The surface that this nanobody covered on its target, a (2Fe-2S) ferredoxin domain-containing protein from Pontibacter, was a patch of hydrophobic helical side chains bordered by charged residues. Beside it ran the target's C-terminal tail, rich in proline and glutamate. Every structure and outcome described here reflects a computational model's picture of the interface, and none was measured in a lab.

Target sequence: MSKSFNTPDKVIYVCTGSKCKKKGGKDLGKMFRGMIKELGLKGQVEVVKTDCTDRCDYAPVICMQPDNFWVAQTDEAKAKEAFETHVLRATPKEEPR

Starting nanobody: QVQLVESGGGVVQPGRSLRLSCAASGFTSGLPYMGWYRQAPGKQRELVARIYILSGRTNYADSVKGRFTISRDNSKNTMYLQMNSLKPEDTAVYYCAAREVSTYDNGKRYWGQGTQVTVSS

The predicted pose of the binder on its target:
Amino acid sequence: MSKSFNTPDKVIYVCTGSKCKKKGGKDLGKMFRGMIKELGLKGQVEVVKTDCTDRCDYAPVICMQPDNFWVAQTDEAKAKEAFETHVLRATPKEEPR
Amino acid sequence: QVQLVESGGGVVQPGRSLRLSCAASGFTSGLPYMGWYRQAPGKQRELVARIYILSGRTNYADSVKGRFTISRDNSKNTMYLQMNSLKPEDTAVYYCAAREVSTYDNGKRYWGQGTQVTVSS
């Protein structure tokens, strides 16, 4: 505990194992990094590429941490929704604040 | 400094339409969503419509579904509320709201000054 390094608040795991890669996992990672840059979130949100997560029948797969929210057969729309909900902490309905 | 400026309010007859605009400026990071709220005299401020910037998803209060449409200019930080088939119960001060991007909490929420919409004969 005497050593530390810069840690993000949120991590997006993007599977780039063979089947996920063929079905667009690399493109999803690029899209997330683009959104992170555009929103000024470098250092706060990081994309981590993973090897196979044993979910190949559901490719491409991503996971939002720390919420532990998994997305199967991820397309651009699902990825954006997950990002808005689980990374940006956007509240989707009425807030009195 | 963050600013939200509403425009487009006015006095109209029932059944008519109005289009509200909200111009956003001064944000140092992206806005995950923007929305319209309204407050009638003696009532609590309520959500009317919300749009998410990345996905384009929208949410509407039940009382305005099918009549109001929220939209956003793709190239600008301007949001619109098209209000059709206006009713007297839509009379309220309409506020633009936005929340800055944040990963620590829901982010800082900002409000415009409001624009009056009055629907009466």
């Amino acid at each position: 505990m005497s050593k530390s390094f810069n840690t993000p608040d949120k991590v997006i795991y993007v599977c780039t194992g063979s089947k996920c890669k063929k079905k667009g996992g690399k493109d999803l990672g690029k899209m997330f990094r683009g959104m992170i840059k555009e929103l000024g979130l470098k250092g706060q949100v990081e994309v981590v590429k993973t090897d196979c997560t044993d979910r190949c029948d559901y490719a491409p797969v991503i996971c939002m941490q720390p919420d532990n929210f998994w997305v199967a057969q991820t397309d651009e729309a699902k990825a954006k929704e997950a990002f808005e909900t689980h990374v940006l902490r956007a509240t989707p309905k009425e807030e009195p604040r | 400094q963050v600013q939200l400026v509403e425009s487009g309010g006015g006095v109209v007859q029932p059944g008519r339409s109005l289009r509200l605009s909200c111009a956003a400026s001064g944000f140092t990071s992206g806005l995950p969503y923007m929305g319209w709220y309204r407050q009638a005299p003696g009532k609590q401020r309520e959500l009317v419509a919300r749009i998410y910037i990345l996905s384009g998803r929208t949410n509407y209060a039940d009382s305005v579904k099918g009549r109001f449409t929220i939209s956003r200019d793709n190239s600008k930080n301007t949001m619109y509320l098209q209000m059709n088939s206006l009713k007297p119960e839509d009379t309220a001060v309409y506020y633009c709201a936005a929340r800055e991007v944040s990963t620590y909490d829901n982010g800082k929420r900002y409000w415009g000054q409001g624009t009056q919409v009055t629907v009466s004969s």

In the starting design, the binder's L54 in CDR2 rested against the target's M35, F83 and E84, while V101 in CDR3 met target residues L39, L41 and L88. The target's E84 was a polar hub, hydrogen bonding with the binder's L54 backbone and S55 and forming a salt bridge with its R57. At one edge, binder T103 reached the target's D9, K10 and Q44. At the other, binder R50 and R109 paired with E95 in the target's tail.

## Design 1: S55Y and S102L

Combining S55Y in CDR2 with S102L in CDR3 gave a design that ranked lower than the start. S55 had hydrogen bonded to the target's E84 through both backbone and side chain, whereas S102 had only grazed target residues V87, L88 and R89. The variant could not be placed reliably. Tyrosine may have been too long to reproduce serine's close bonding, but the two substitutions were not tested apart.

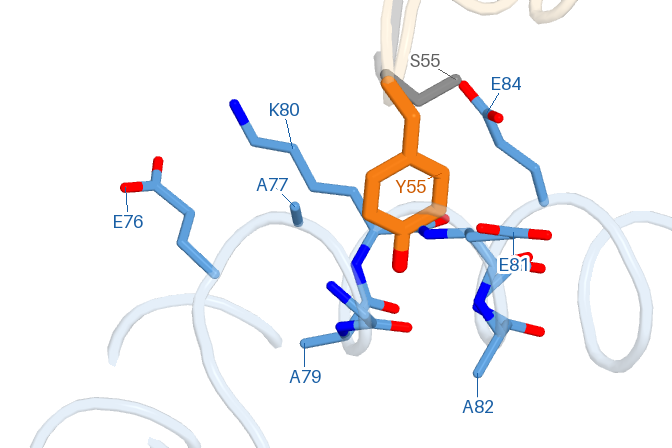
S55Y laid onto the earlier design's pose near target K80, E81 and E84, with the old side chain gray, the new one orange and target residues blue. These views use one predicted model apiece and draw its polar contacts as dashes; only those that persist from model to model count as bonds in the text.

## Design 2: P32A and Y104S

With P32A in CDR1 and Y104S in CDR3, the nanobody was predicted to bind far better. P32 had leaned on the target's L88, and alanine only brushed L88 and A90. Position 104 exchanged faint contact with target D9 and Q44 for faint contact with L88 and R89.

The gains appeared elsewhere: binder Y52 now hydrogen bonded to the target's backbone at A90, and binder R99 did so at L88 and R89. Smaller side chains may have let the loops settle against the start of the tail. Both substitutions were carried forward.

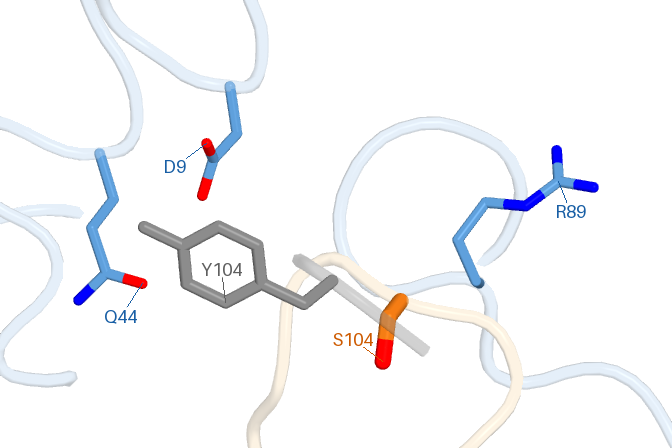
Y104S with the target's D9, Q44 and R89.

## Design 3: L54Y and T103F

The aromatic pair L54Y and T103F ranked far lower than the best design so far. L54 had contacted the target's M35, L39, F83 and E84, while tyrosine touched L39 and L88 and lacked the backbone hydrogen bond to E84. T103 had bonded to target D9 and lain against K10, but phenylalanine turned up among target M31, M35, A79, K80 and F83. The binder had adopted a different pose, suggesting that the original one did not accommodate both rings well.

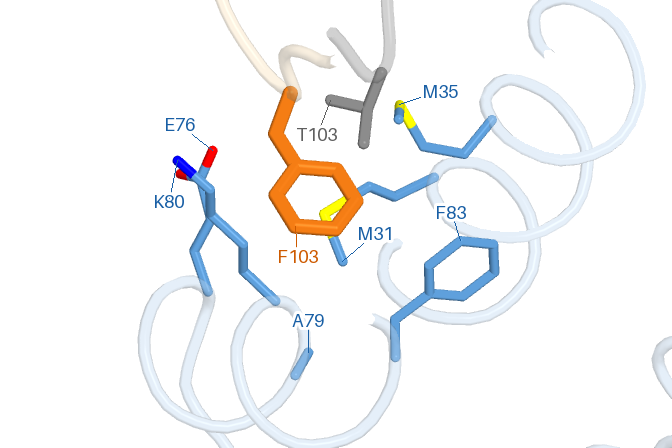
T103F near target M31, M35, K80 and F83, with the old binder laid onto the new pose.

## Design 4: L54K and V101W

Together, L54K and V101W were predicted to be strongly deleterious. The original residues had covered the hydrophobic patch, with V101 on the target's L39, L41 and L88. No dependable pose emerged for the variant. Burying a lysine's charge is costly, and tryptophan needs much more room than valine, so either could have been responsible.

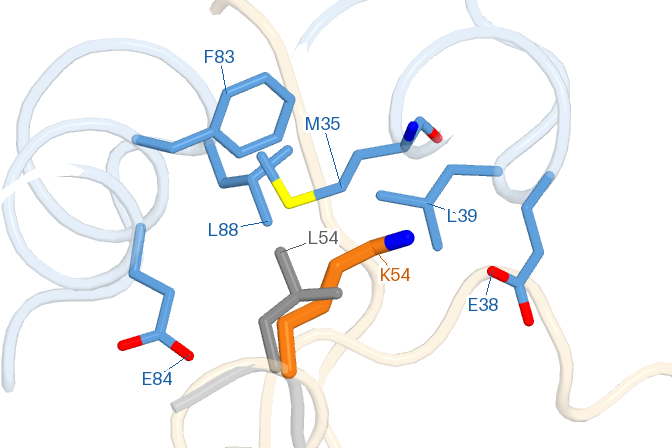
L54K laid onto the earlier design's pose, among target M35, L39, F83 and E84.

## Design 5: Y52M and R109K

Substituting Y52M in CDR2 and R109K in CDR3 was predicted to destabilize the complex. Methionine still lay against the target's E84 and A90 but had no hydroxyl for the A90 backbone. Lysine formed a salt bridge with target E95, which R109 by now only skimmed, and binder R57 gained one with target E81. These apparently did not offset the losses, which included binder L54's backbone bond to target E84 and binder V101's contact with target L88.

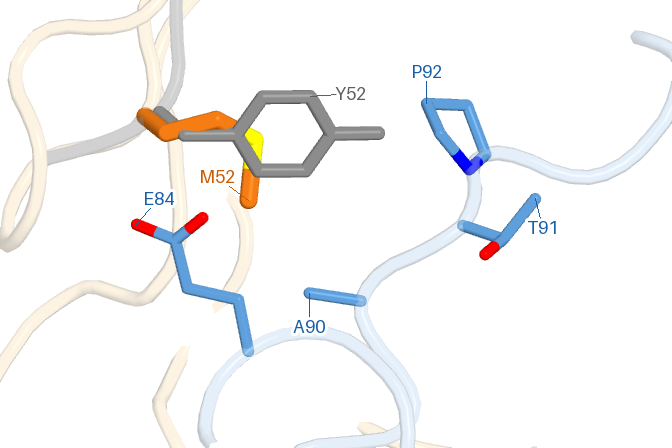
Y52M beside the target's E84, A90, T91 and P92.

## Design 6: Y33I and I53H

The design carrying Y33I in CDR1 and I53H in CDR2 ranked lower. Isoleucine kept position 33's contact with target A90, and histidine remained peripheral, near target E38 and E84. Binder Y52, however, moved its hydrogen bond from the target's A90 backbone to T91, and binder R99 lost its bond to target L88. The cost may therefore have been indirect, through a disturbed hold on the target's backbone.

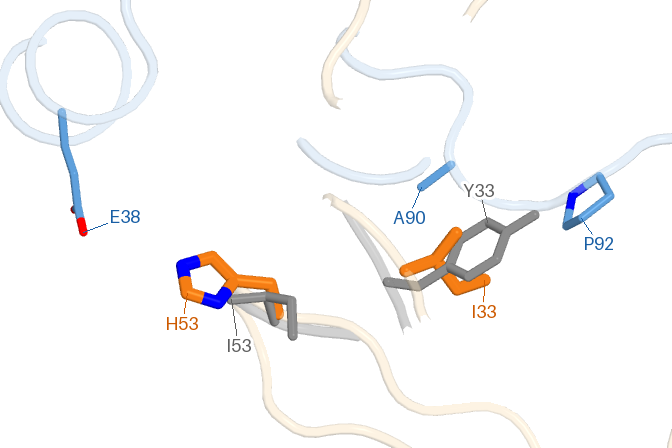
Y33I and I53H with target E38, A90 and P92.

## Design 7: Y52W and R99S

Pairing Y52W with R99S was predicted to be neutral. Tryptophan lay on the target's E84 and T91, giving up tyrosine's bond to A90. Serine at 99 bonded to that A90 backbone, replacing arginine's bonds to target L88 and R89. The pose shifted, bringing binder Y33 and R50 against target T91 and binder L47 against target P96. This looked like a comparable way to hold the tail, but it was not carried forward.

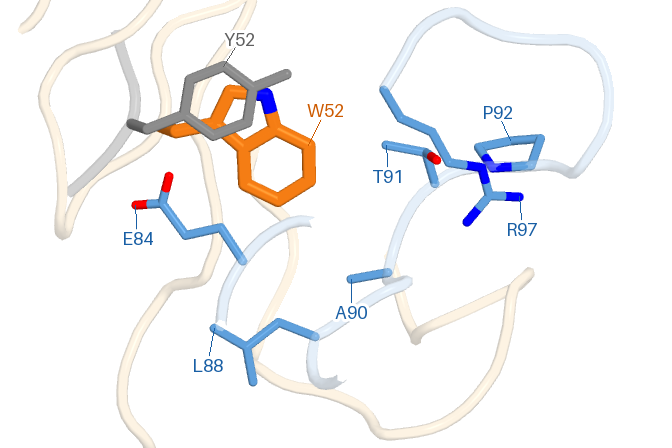
Y52W among target residues including E84, A90 and T91.

## Design 8: R50I and L54G

Predicted binding was far worse after the CDR2 substitutions R50I and L54G. R50 had rested on the target's P92, and L54 had reached into the patch around target M35 and F83. The model found no convincing placement for the variant. Glycine removes leucine's entire side chain and loosens the loop, a plausible cause, although R50I may have contributed.

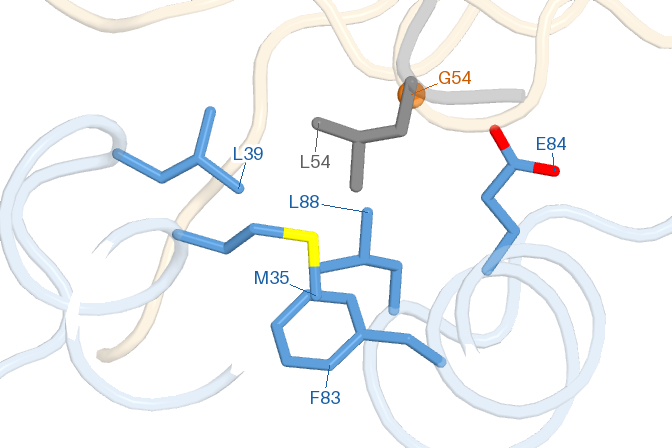
L54G laid onto the earlier design's pose, facing target M35, L39, F83, E84 and L88.

## Design 9: Y52V and S55D

Y52V and S55D, both in CDR2, were predicted to destabilize the complex severely. The two original residues had contacted the target's E84, and Y52 had also bonded to the target's A90 backbone. The new pose was too uncertain to interpret. Aspartate would have put a negative charge beside E84, so repulsion was a reasonable suspect, along with valine's shorter reach.

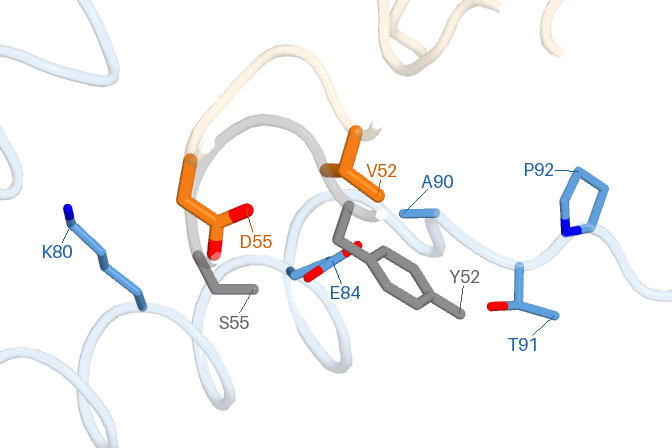
Y52V and S55D with the target's K80, E84 and A90.

## Design 10: R50Y and R109I

Replacing two arginines through R50Y and R109I was predicted to be beneficial. Tyrosine kept position 50 against the target's P92, and aromatic rings generally make good partners for proline. R109 had only skimmed the tail, and isoleucine made no lasting target contact.

More of the binder now engaged the tail: its Y33 met target P92, while its framework residues Y37 and L47 hydrogen bonded to the target's backbone at K93 and E94, respectively. This seemed to outweigh losing binder L54's backbone bond to target E84 and binder V101's contact with target L88. The variant became the best design so far.

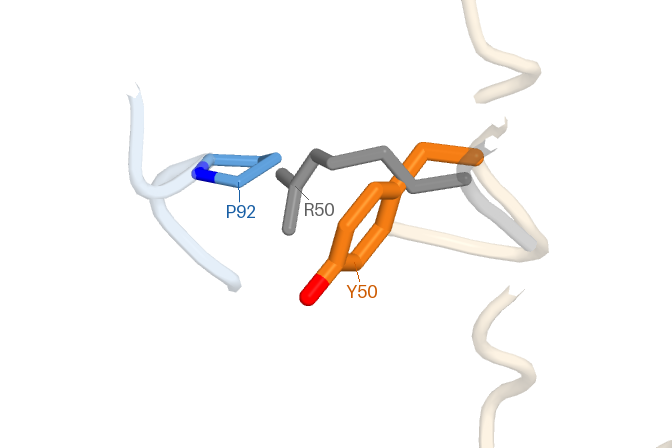
R50Y next to the target's P92.

## Design 11: S104W

On its own, S104W in CDR3 ranked far lower. Serine had sat lightly by the target's L88 and R89, whereas tryptophan pressed against target D9 and hydrogen bonded to it. Binder V101 regained target L88, but binder D105 lost its packing and salt bridge with target R89, and binder R99 no longer lay against target A90. The bulky ring probably drew CDR3 away from more valuable interactions.

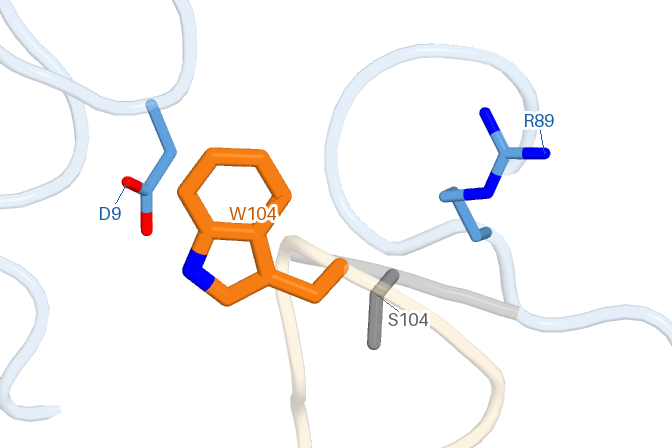
S104W with target D9 and R89.

## Design 12: L54I and T103L

L54I and T103L left the ranking essentially unchanged. Isoleucine kept contact with the target's M35 but traded F83 for E38 and L39. Leucine at 103 lost threonine's hydrogen bond to target D9, retained the backbone bond to K10, and spread across target D9, K10, L41, Q44, V45 and V87. Wider packing may have compensated for the lost polar bond. Neither substitution was kept.

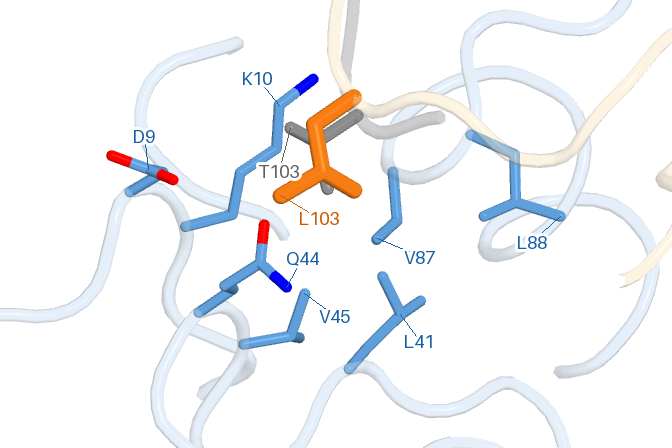
T103L among the target's D9, K10, L41, Q44, V45 and V87.

## Design 13: Y52E

The single substitution Y52E was predicted to be highly deleterious. Tyrosine had spanned the target's E84 and A90, bonding to the latter's backbone, and with glutamate there was no trustworthy pose. The likeliest explanation was that an acidic side chain was unwelcome so close to E84.

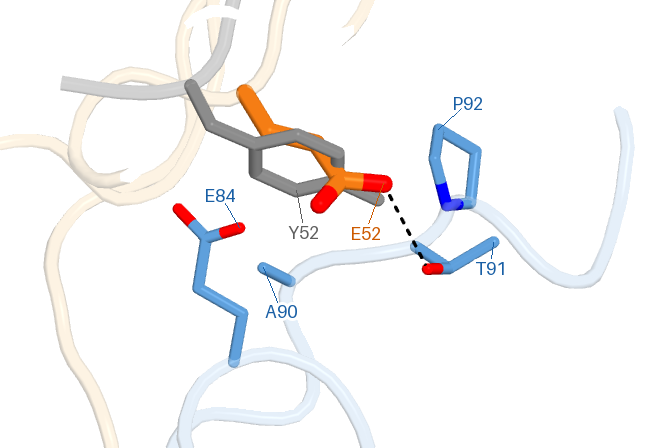
Y52E with target E84, A90, T91 and P92.

## Design 14: S55T and D105N

A design with S55T in CDR2 and D105N in CDR3 was predicted to bind far worse. Threonine preserved serine's hydrogen bonds to the target's E84 and its contact with K80. Asparagine, being uncharged, lost the salt bridge to target R89 and hardly reached that residue. The binder's framework also released part of the tail, with Y37 leaving target P96 and L47 leaving target E94. The missing salt bridge was the clearest local change, though S55T could not be ruled out.

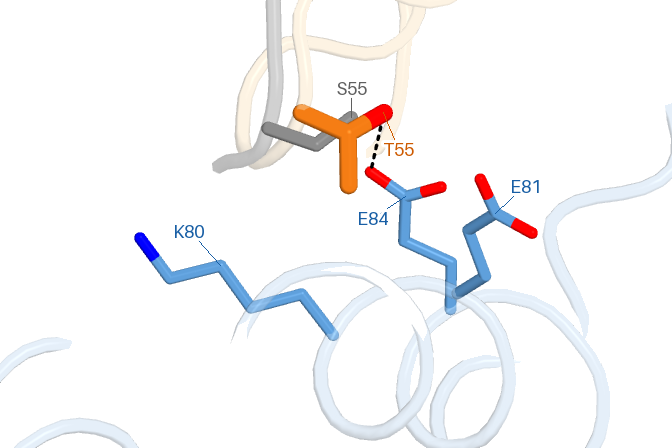
S55T beside the target's K80, E81 and E84.

## Design 15: Y52F and S55T

Y52F combined with S55T ranked lower than the best design so far. Phenylalanine stayed against the target's E84 and A90 but could not bond to the A90 backbone. Threonine kept a side-chain bond to target E84 while losing the backbone one. Binder L54 also slid from target F83 to E38 and L39, and binder L47 lost its bond to target E94. Several small losses may have added up.

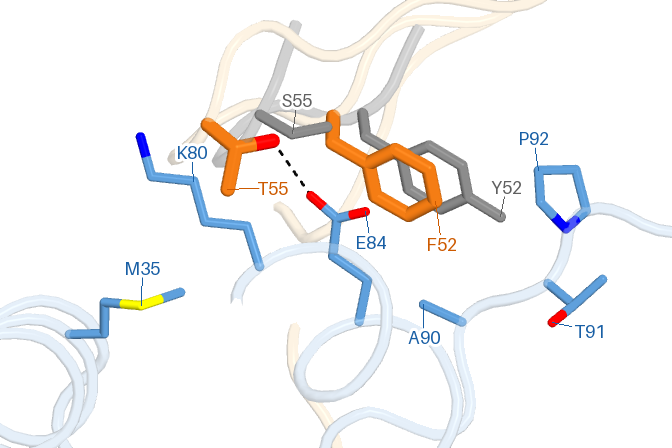
Y52F and S55T near target K80, E84 and A90.

## Design 16: Y52K

Y52K alone was predicted to be about neutral. Lysine lay against the target's E84 but gave up tyrosine's contacts with A90. Binder L54 regained its backbone bond to E84, while binder R57 lost its salt bridge there. Since glutamate at this position had fared so badly, charge seemed to matter: a positive side chain near E84 may have made up for the missing ring and hydroxyl. Tyrosine was retained.

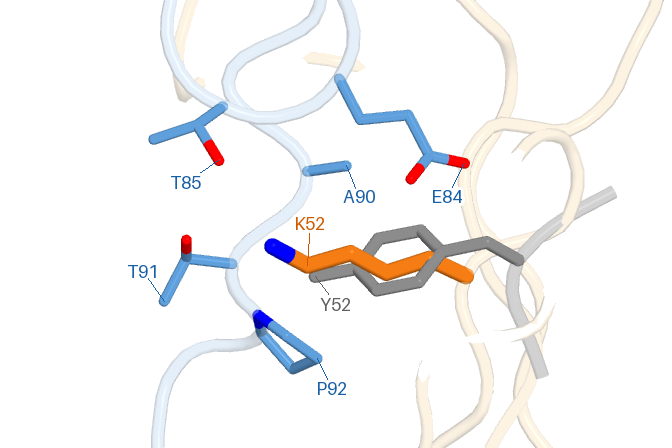
Y52K with the target's E84, T85 and A90.

## Design 17: Y50Q and R99D

Introducing Y50Q and R99D was predicted to destabilize the complex greatly. Glutamine scarcely reached the target's P92, on which tyrosine had rested. Aspartate lost arginine's hydrogen bonds to the target's L88 and R89 backbone, as might be expected of a short side chain that cannot donate to carbonyls. Binder L47's bond to target E94 also disappeared. Both substitutions loosened contacts along the tail, so neither could be singled out.

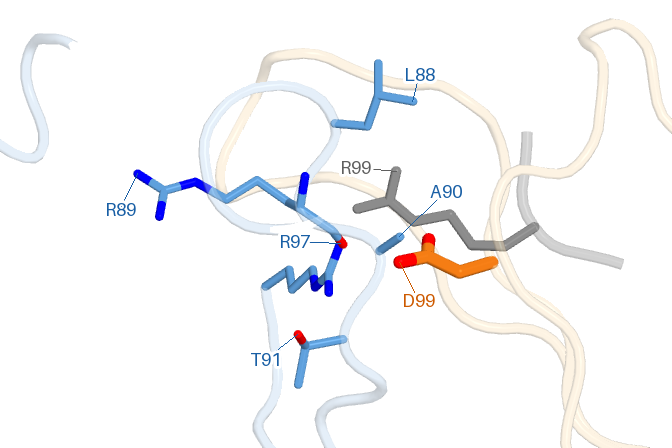
R99D near target L88, R89, A90 and T91.

## Design 18: R57Y

With R57Y in CDR2, the design ranked far lower. Tyrosine maintained contact with the target's E81 but could not replace the salt bridge to E84. New backbone bonds from binder I53 and L54 to target E84 did not rescue it, suggesting that positive charge was valuable here. Design 16 had lost the same bridge at little cost, but it had kept the arginine and added a lysine nearby.

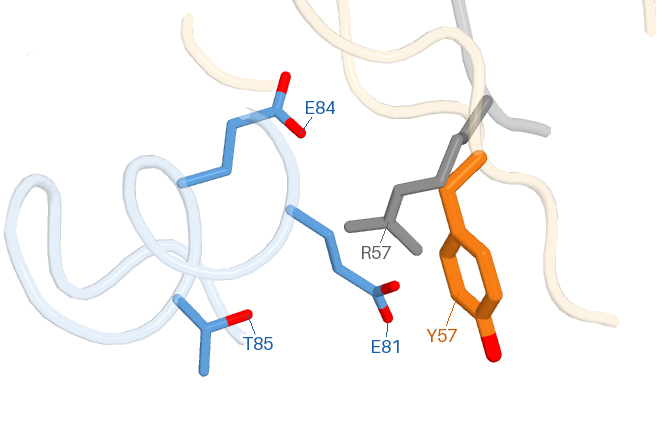
R57Y beside the target's E81, E84 and T85.

## Design 19: G107A

Adding a methyl group to CDR3 through G107A was predicted to stabilize the complex. Neither glycine nor alanine made persistent contact with the target, and binder T103 lost its backbone bond to target K10, so the contacts did not explain the gain. Alanine may have limited the loop's flexibility. The substitution was kept.

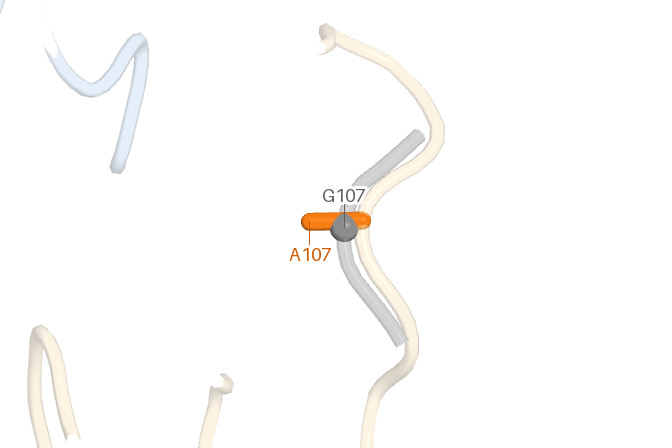
G107A, with no target residue close enough to be drawn.

## What the predictions favored

Design 19 was the best overall, carrying P32A, R50Y, Y104S, G107A and R109I. It ranked far higher than the start, and its interface was predicted with moderate confidence.

Final nanobody: QVQLVESGGGVVQPGRSLRLSCAASGFTSGLAYMGWYRQAPGKQRELVAYIYILSGRTNYADSVKGRFTISRDNSKNTMYLQMNSLKPEDTAVYYCAAREVSTSDNAKIYWGQGTQVTVSS

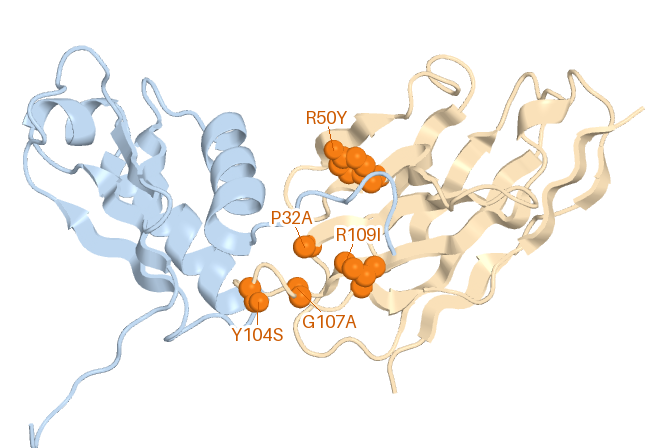
The whole final complex, with the target pale blue, the binder pale orange and side chains that differ from the start as orange spheres.

On the target's hydrophobic patch, the predictions favored medium-sized aliphatic side chains at binder positions 54 and 101. Around target E84, they favored a small hydrogen-bonding serine at binder position 55 and a positive arginine at 57, with tyrosine or lysine at 52. Near target D9 and K10, binder position 103 could be threonine or, alongside L54I, leucine.

Along the tail, the preferred binder offered R99 to the target's backbone, D105 to its R89, and Y33 and Y50 to its P92. Binder framework residues Y37, L47 and W111 extended that hold as far as target P96. Within CDR3, serine at 104 and alanine at 107 were preferred despite little or no direct contact.

The clearest things to avoid were an acid at binder position 52, a bulky ring at 104 and loss of the charge at 57. Paired substitutions also argued, less directly, against glycine, lysine or tyrosine at 54 and against replacing S55. Overall, the predictions favored a binder that covered the patch with modest hydrophobic side chains, met E84 with hydrogen bonds and positive charge, and held the tail by its backbone and prolines.